Target: protein-export chaperone SecB, PVC group, numbered from the first residue shown: MKRSPLQLENYFITALNVTANRDYNPQQGGELKDEGLEIEPYFTPKADSPRSWQVILHIQLQSASGRNVPYYFMVEIVGFFTVSESYPDDKIEWLVRTNATSVLYSTAREILRNTMAQGPFSPLLLPTASFYLPETFKMLEKNEEKG
Starting antibody Fv, each chain numbered sequentially from its own first residue: VH: QVQLQESGPGLVKPSETLSLTCTVSGGFTSTLLKISGWIRQPPGKGLEWIGSIDDSGSTYYNPSLKSRVTISVDTSKNQFSLKMNSMTAADTAVYYCARDRGRWLWPDDDHKDYYFHYWGQGTLVTVSS VL: QSALTQPPSVSGAPGQRVAISCTGSSANIGAGHFVHWYQQLPRTAPKLLIYGNSYRPSGVPDRFSGSQSGTSASLVITGLQPEDEADYFCQSWDNDDDAVVFGTGTKVTVL
Every structure and every binding outcome below was computed from models of the antibody and target together; none was measured.

## Mutant 1: heavy-chain S30Y + light-chain G32D

This mutant put tyrosine at heavy-chain Ser30, in CDR-H1, and aspartate at light-chain Gly32, in CDR-L1. The pair was predicted to diminish binding, so the parent stayed as it was. In the parent, heavy-chain Ser30 hydrogen-bonded to the target's Glu76, while light-chain Gly32 had no lasting contact. The mutant's modelled pose was too uncertain to show what replaced them. Tyrosine is much larger than serine and may not have fitted beside Glu76, but the two edits were not separated.

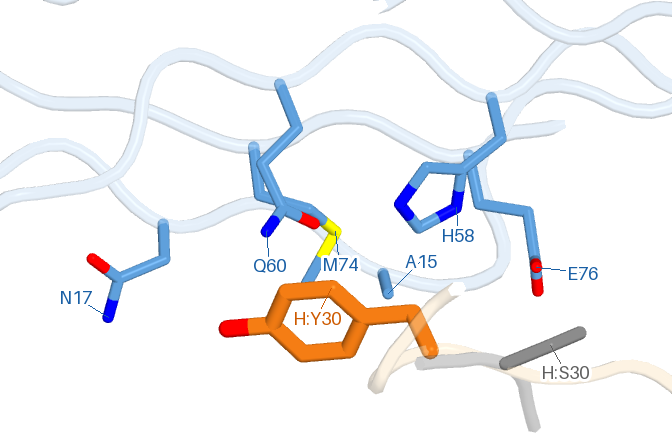
Close-up of heavy-chain S30Y laid onto the earlier design's pose, with the old side chain gray, the new one orange and the target's Ala15, Asn17, His58, Gln60, Met74 and Glu76 blue. Only one of the repeated predictions is pictured each time, with dashes for its possible hydrogen bonds; the text counts only contacts that most of the models share.

## Mutant 2: heavy-chain W104L + heavy-chain H117F

Both edits fell in CDR-H3: leucine for Trp104 and phenylalanine for His117. Together they were predicted to boost binding, and this mutant became the new parent. Trp104 had packed against the target's Phe12, Thr14 and Val78, with its backbone hydrogen-bonded to Gln54. Leu104 kept all of that and added Phe80. Heavy-chain Leu32 also gained packing on Thr14. Position 117 had no steady target contact before or after. A likely reason is that leucine, smaller but still greasy, suited this largely nonpolar patch, though H117F was never tested alone.

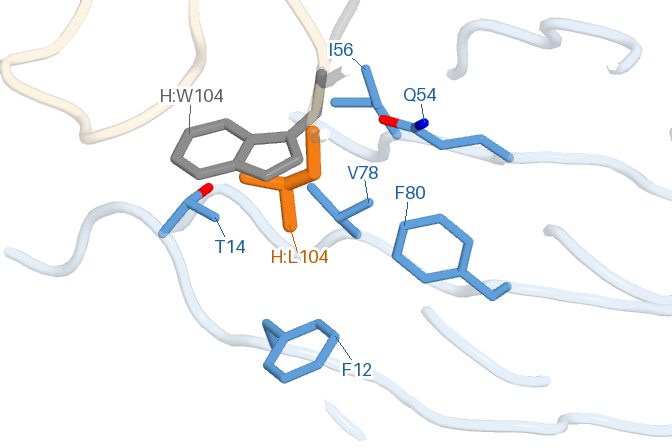
Close-up of heavy-chain W104L with the target's Phe12, Thr14, Gln54, Ile56, Val78 and Phe80.

## Mutant 3: heavy-chain S30D

Here heavy-chain Ser30 in CDR-H1 became aspartate, with nothing else altered. Binding was predicted to diminish, and the parent was kept. The parent's serine hydrogen-bonded to the target's Glu76. Asp30 packed on Thr14 and Ala15 instead, leaving its negative charge close to that of Glu76. Repulsion between the two acids probably explains the loss. Serine offers polarity there without charge.

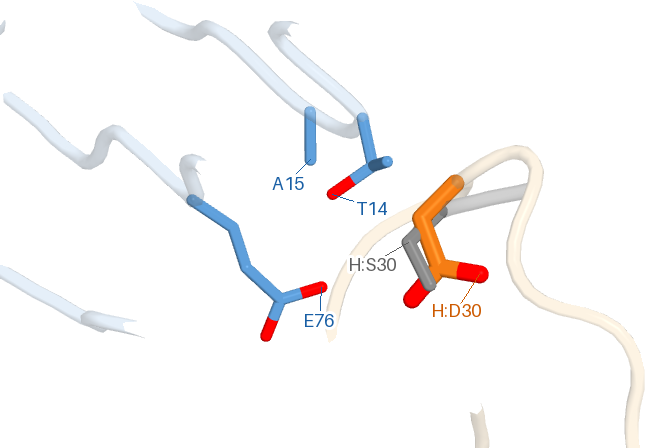
Close-up of heavy-chain S30D with the target's Thr14, Ala15 and Glu76.

## Mutant 4: heavy-chain W106G + heavy-chain D108E

This mutant changed two CDR-H3 residues, Trp106 to glycine and Asp108 to glutamate. It was predicted to diminish binding greatly and was not carried forward. In the parent, Trp106 packed on the target's Lys46, Trp53, Gln54 and Phe80, while Asp108 formed a salt bridge with Lys46. No reliable pose emerged for the mutant, so its new contacts could not be read. Glycine has no side chain to replace the tryptophan's broad aromatic surface, which may account for much of the damage. Glutamate keeps the negative charge but is longer, and its share remained unknown.

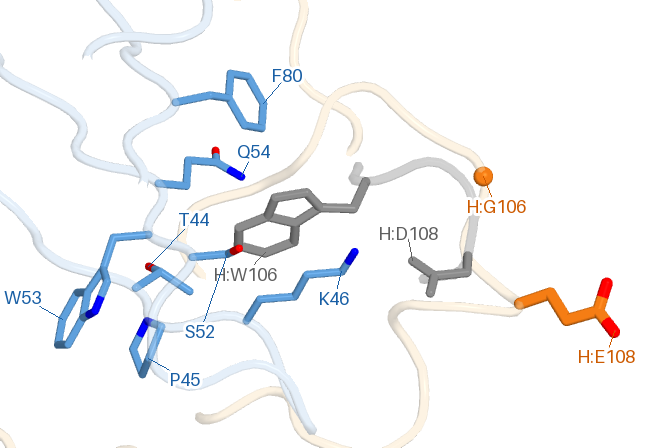
Close-up of heavy-chain W106G + D108E laid onto the earlier design's pose, with the target's Thr44, Pro45, Lys46, Ser52, Trp53, Gln54 and Phe80.

## Mutant 5: heavy-chain L32Y + light-chain Y55W

Tyrosine replaced heavy-chain Leu32 in CDR-H1, and tryptophan replaced light-chain Tyr55 in CDR-L2. A large loss of binding was predicted, and the parent stood. Its Leu32 packed on the target's Thr14 and Glu76, and its Tyr55 on Pro45, Trp53 and Glu93. The model gave no trustworthy placement for either new side chain. Both were larger than the ones they replaced, so crowding is a plausible cause, but the result cannot be assigned to one edit.

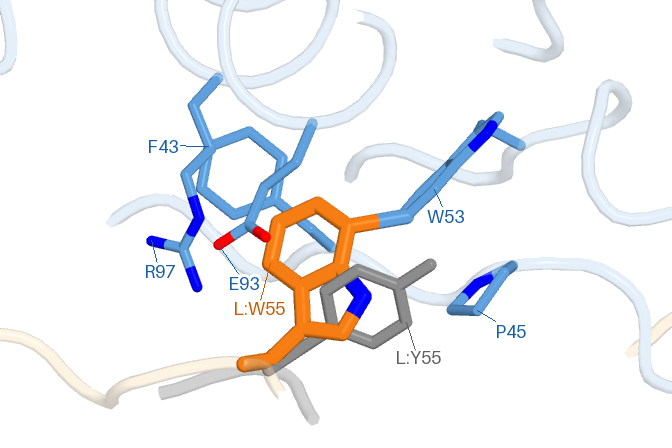
Close-up of light-chain Y55W with the target's Phe43, Pro45, Trp53, Glu93 and Arg97.

## Mutant 6: light-chain F34Y

This single edit turned Phe34 of CDR-L1 into tyrosine. Predicted binding was essentially unchanged, and the parent was retained. Phe34 packed on the target's Pro45, Lys46 and Ala47. Tyr34 preserved those contacts and gained a side-chain hydrogen bond to the backbone of Lys46. The shared aromatic ring probably did most of the work here, since the extra hydrogen bond brought no predicted advantage.

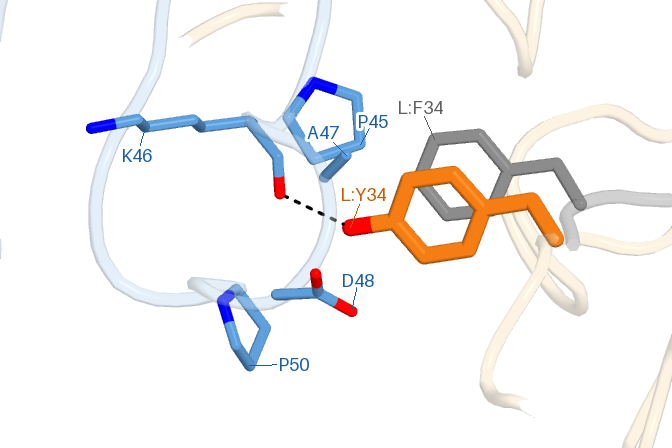
Close-up of light-chain F34Y with the target's Pro45, Lys46, Ala47, Asp48 and Pro50.

## Mutant 7: light-chain F34K + light-chain S58E

Light-chain Phe34 in CDR-L1 became lysine, and Ser58 in CDR-L2 became glutamate. Together the edits were predicted to diminish binding by a wide margin, and neither was kept. The parent's Phe34 packed on the target's Pro45, Lys46 and Ala47, whereas Ser58 made no steady contact. The mutant's pose was not dependable. Lysine would bring a positive charge to a site beside the target's own Lys46 while giving up the aromatic ring, which may have hurt. The effect of S58E was not isolated.

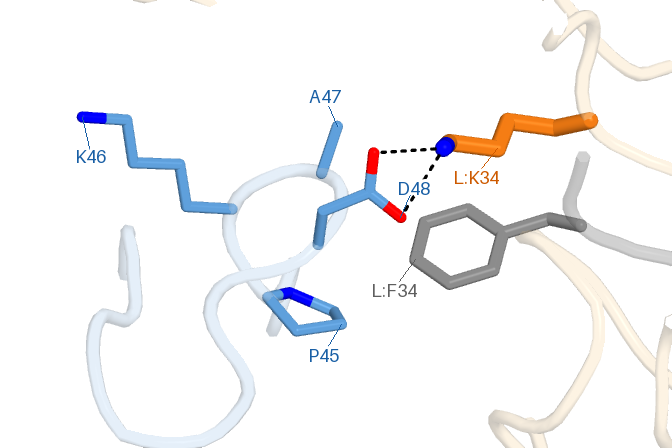
Close-up of light-chain F34K with the target's Pro45, Lys46, Ala47 and Asp48.

## Mutant 8: heavy-chain F28L + heavy-chain D108Y

The edits put leucine at Phe28 in CDR-H1 and tyrosine at Asp108 in CDR-H3. Binding was predicted to fall sharply, leaving the parent in place. There, Phe28 packed on the target's Ala15, His58, Gln60, Met74 and Glu76, and Asp108 held its salt bridge with Lys46. The mutant's contacts could not be read with confidence. Tyrosine lacks the negative charge that pairs with Lys46, a likely contributor, but the smaller side chain at 28 may also have mattered.

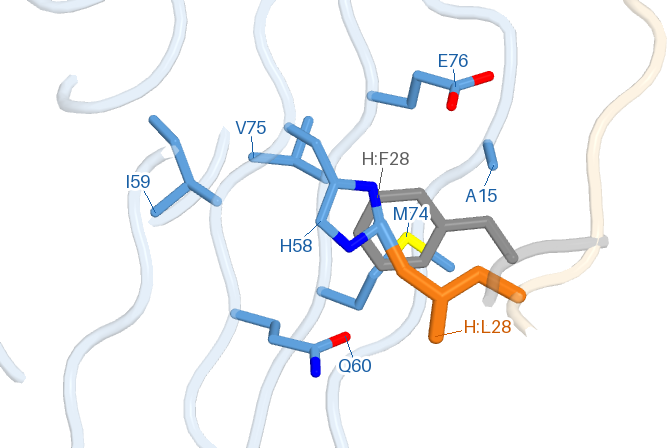
Close-up of heavy-chain F28L with the target's Ala15, His58, Ile59, Gln60, Met74, Val75 and Glu76.

## Mutant 9: heavy-chain Y115D + light-chain G32S

Aspartate replaced heavy-chain Tyr115 in CDR-H3, and serine replaced light-chain Gly32 in CDR-L1. The pair was predicted to boost binding and became the new parent. Tyr115 had only grazed the target's Thr44, whereas Asp115 hydrogen-bonded to Tyr42. Gly32 had made slight contact with Asp48, and Ser32 made none that lasted. The pose shifted, and light-chain Ser58 gained a hydrogen bond to Glu40. The polar match between Asp115 and Tyr42 may have helped, though the edits were not tested apart.

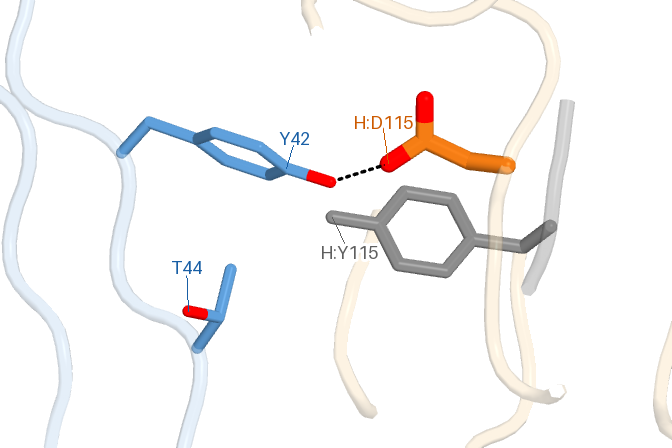
Close-up of heavy-chain Y115D with the target's Tyr42 and Thr44.

## Mutant 10: heavy-chain L104S + light-chain Y51F

This mutant placed serine at heavy-chain Leu104, in CDR-H3, and phenylalanine at light-chain Tyr51, a framework residue. It was predicted to diminish binding greatly, and the parent remained. Leu104 had packed on the target's Phe12, Thr14, Val78 and Phe80, with a backbone hydrogen bond to Gln54; Ser104 made only glancing contact with Gln54. Phe51 packed on Pro45 rather than Tyr42. The pose moved, and heavy-chain Ser30 lost its hydrogen bond to Glu76. Serine is small and polar, a poor substitute for leucine on a nonpolar patch, but Y51F may have contributed.

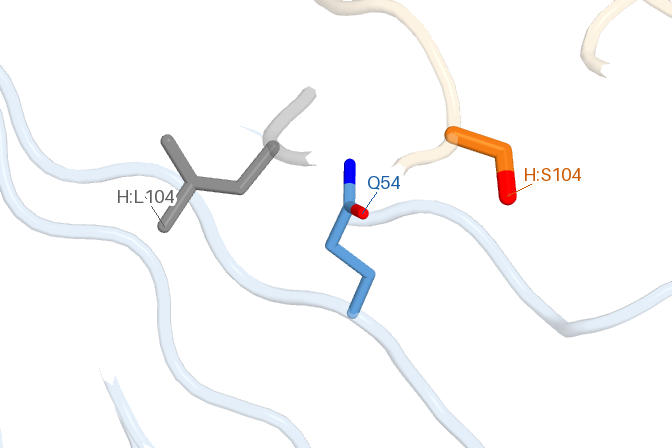
Close-up of heavy-chain L104S, with the old binder laid onto the new pose and the target's Gln54 drawn.

## Mutant 11: heavy-chain F28L

Leucine at heavy-chain Phe28, in CDR-H1, was now tried alone. It was predicted to diminish binding, and the parent was unchanged. Phe28 packed on the target's Asn17 and Met74 in this parent; Leu28 kept only Met74. Leucine is also nonpolar but smaller and not aromatic, so reduced contact surface is the likely reason.

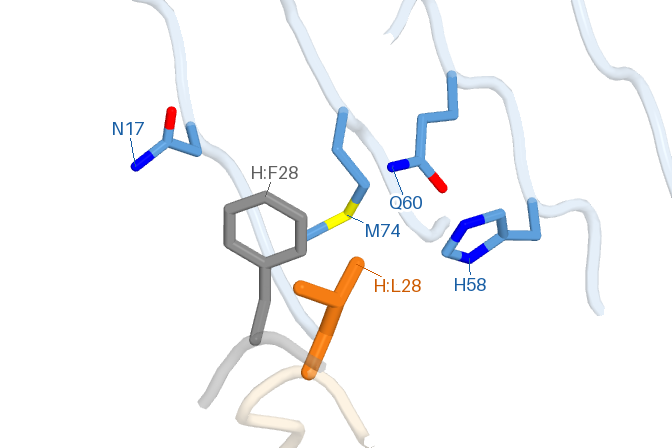
Close-up of heavy-chain F28L with the target's Asn17, His58, Gln60 and Met74.

## Mutant 12: heavy-chain F28L + heavy-chain D115F

The same CDR-H1 leucine was paired with phenylalanine at Asp115 in CDR-H3. A large drop in binding was predicted, and the parent was kept. Leu28 packed on the target's His58 and Gln60 instead of Asn17 and Met74. Phe115 merely brushed Thr44, and Asp115's hydrogen bond to Tyr42 was gone. The pose shifted as well, with light-chain Ser58 losing its hydrogen bond to Glu40. Since F28L alone had brought a smaller loss, D115F probably added to the harm; phenylalanine's side chain cannot hydrogen-bond to Tyr42.

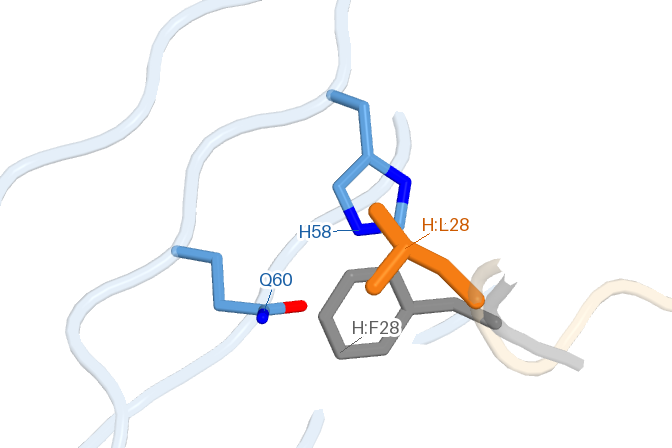
Close-up of heavy-chain F28L, with the old binder laid onto the new pose and the target's His58 and Gln60 drawn.

## Mutant 13: heavy-chain W106D

Only heavy-chain Trp106, in CDR-H3, was altered, this time to aspartate. Binding was predicted to diminish, so the parent held. Trp106 packed on the target's Lys46, Ser52, Trp53, Gln54 and Phe80. Asp106 made a salt bridge with Lys46 in a shifted pose. That new charge pairing apparently did not repay the lost aromatic packing.

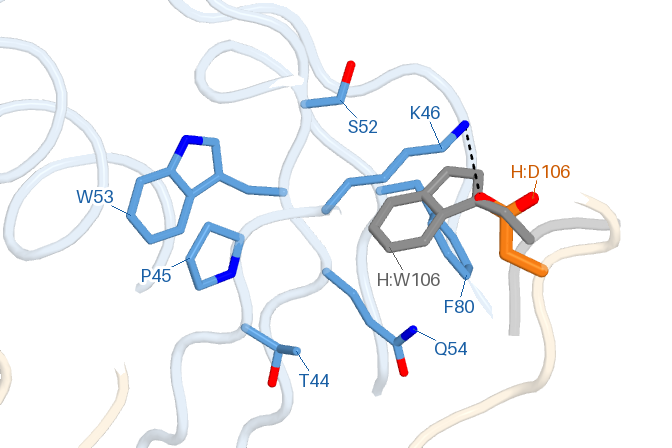
Close-up of heavy-chain W106D with the target's Thr44, Pro45, Lys46, Ser52, Trp53, Gln54 and Phe80.

## Mutant 14: heavy-chain R101E + heavy-chain L104W

Two CDR-H3 edits put glutamate at Arg101 and returned tryptophan to position 104. Together they were predicted to diminish binding greatly, and the parent stayed. Arg101 had formed a salt bridge with the target's Glu40 and packed on Tyr42; Glu101 kept only the packing. Trp104 retained Phe12, Thr14, Val78 and the backbone hydrogen bond to Gln54, but lost Phe80. The pose shifted too. Swapping a positive charge for a negative one near Glu40 is a plausible cause, though the edits were not separated.

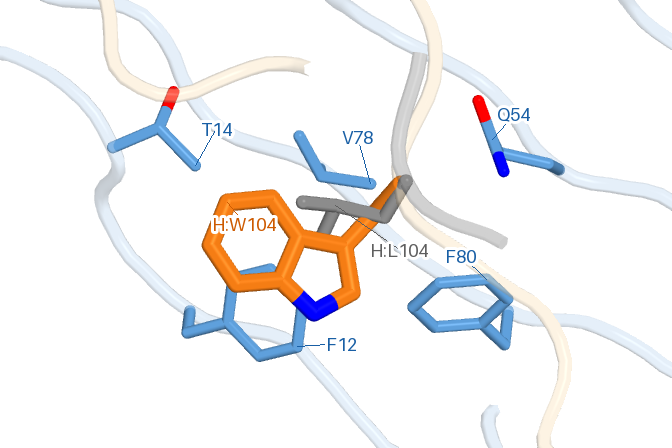
Close-up of heavy-chain L104W with the target's Phe12, Thr14, Gln54, Val78 and Phe80.

## Mutant 15: heavy-chain R103Y + light-chain S58Y

Tyrosine went in twice, at heavy-chain Arg103 in CDR-H3 and light-chain Ser58 in CDR-L2. Binding was predicted to stay about level, and the parent was not replaced. Arg103 had touched the target only lightly; Tyr103 packed on Thr44 and Gln54. Ser58 gave up hydrogen bonds to Glu40 from both its backbone and side chain, while Tyr58 packed on Pro134. The new aromatic packing may have offset those losses in the shifted pose.

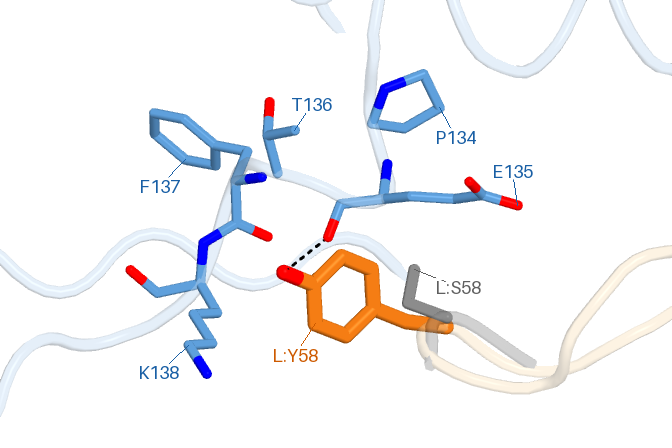
Close-up of light-chain S58Y, with the old binder laid onto the new pose and the target's Pro134, Glu135, Thr136, Phe137 and Lys138 drawn.

## Mutant 16: light-chain G52A

Alanine replaced light-chain Gly52, in CDR-L2. This single edit was predicted to boost binding and was carried forward. Gly52 had no steady target contact, whereas Ala52 packed on the target's Pro45. The pose shifted, and light-chain Ser58 lost its hydrogen bond to Glu40. Alanine's small nonpolar side chain probably suited the proline, apparently outweighing that loss.

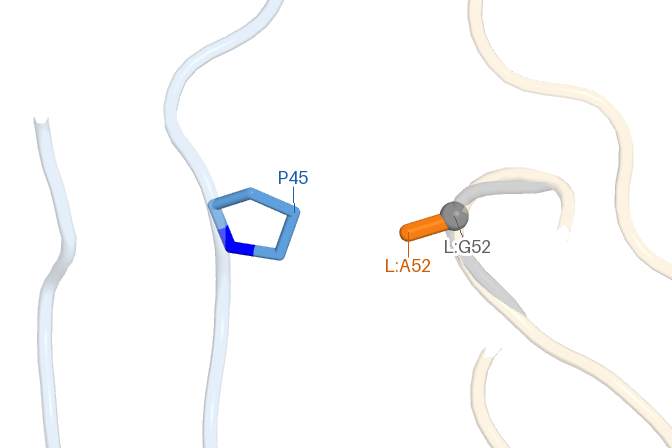
Close-up of light-chain G52A, with the old binder laid onto the new pose and the target's Pro45 drawn.

## Final design

The last mutant was the overall best, predicted to bind far better than the starting antibody. It carried heavy-chain W104L + H117F + Y115D and light-chain G32S + G52A.

Final antibody Fv: VH: QVQLQESGPGLVKPSETLSLTCTVSGGFTSTLLKISGWIRQPPGKGLEWIGSIDDSGSTYYNPSLKSRVTISVDTSKNQFSLKMNSMTAADTAVYYCARDRGRLLWPDDDHKDYDFFYWGQGTLVTVSS VL: QSALTQPPSVSGAPGQRVAISCTGSSANIGASHFVHWYQQLPRTAPKLLIYANSYRPSGVPDRFSGSQSGTSASLVITGLQPEDEADYFCQSWDNDDDAVVFGTGTKVTVL

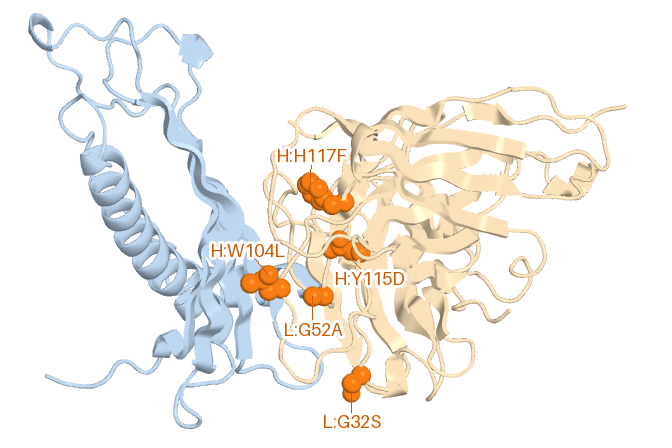
The whole final complex, with the target pale blue, the binder pale orange and the side chains that differ from the start shown as orange spheres.

## What this target wants from a binder

The predictions favored a nonpolar heavy-chain core. Position 104 seemed to want leucine against Phe12, Thr14, Val78 and Phe80; serine and tryptophan came with large losses, but always alongside another edit. Position 106 favored tryptophan, and aspartate alone was worse. Position 28 favored phenylalanine over leucine, a result also seen in isolation.

Charge mattered around this core. Near Glu76, heavy-chain position 30 favored small, uncharged serine, and aspartate was best avoided. Asp108 paired with Lys46, and both replacements accompanied large losses, though never alone. Asp115 looked favorable near Tyr42, again without an isolated test.

On the light chain, position 34 favored an aromatic side chain, with phenylalanine and tyrosine about equal; lysine looked risky. Alanine at position 52 was favored beside Pro45. The hydrogen bond from Ser58 to Glu40 seemed dispensable, since the best design lacked it.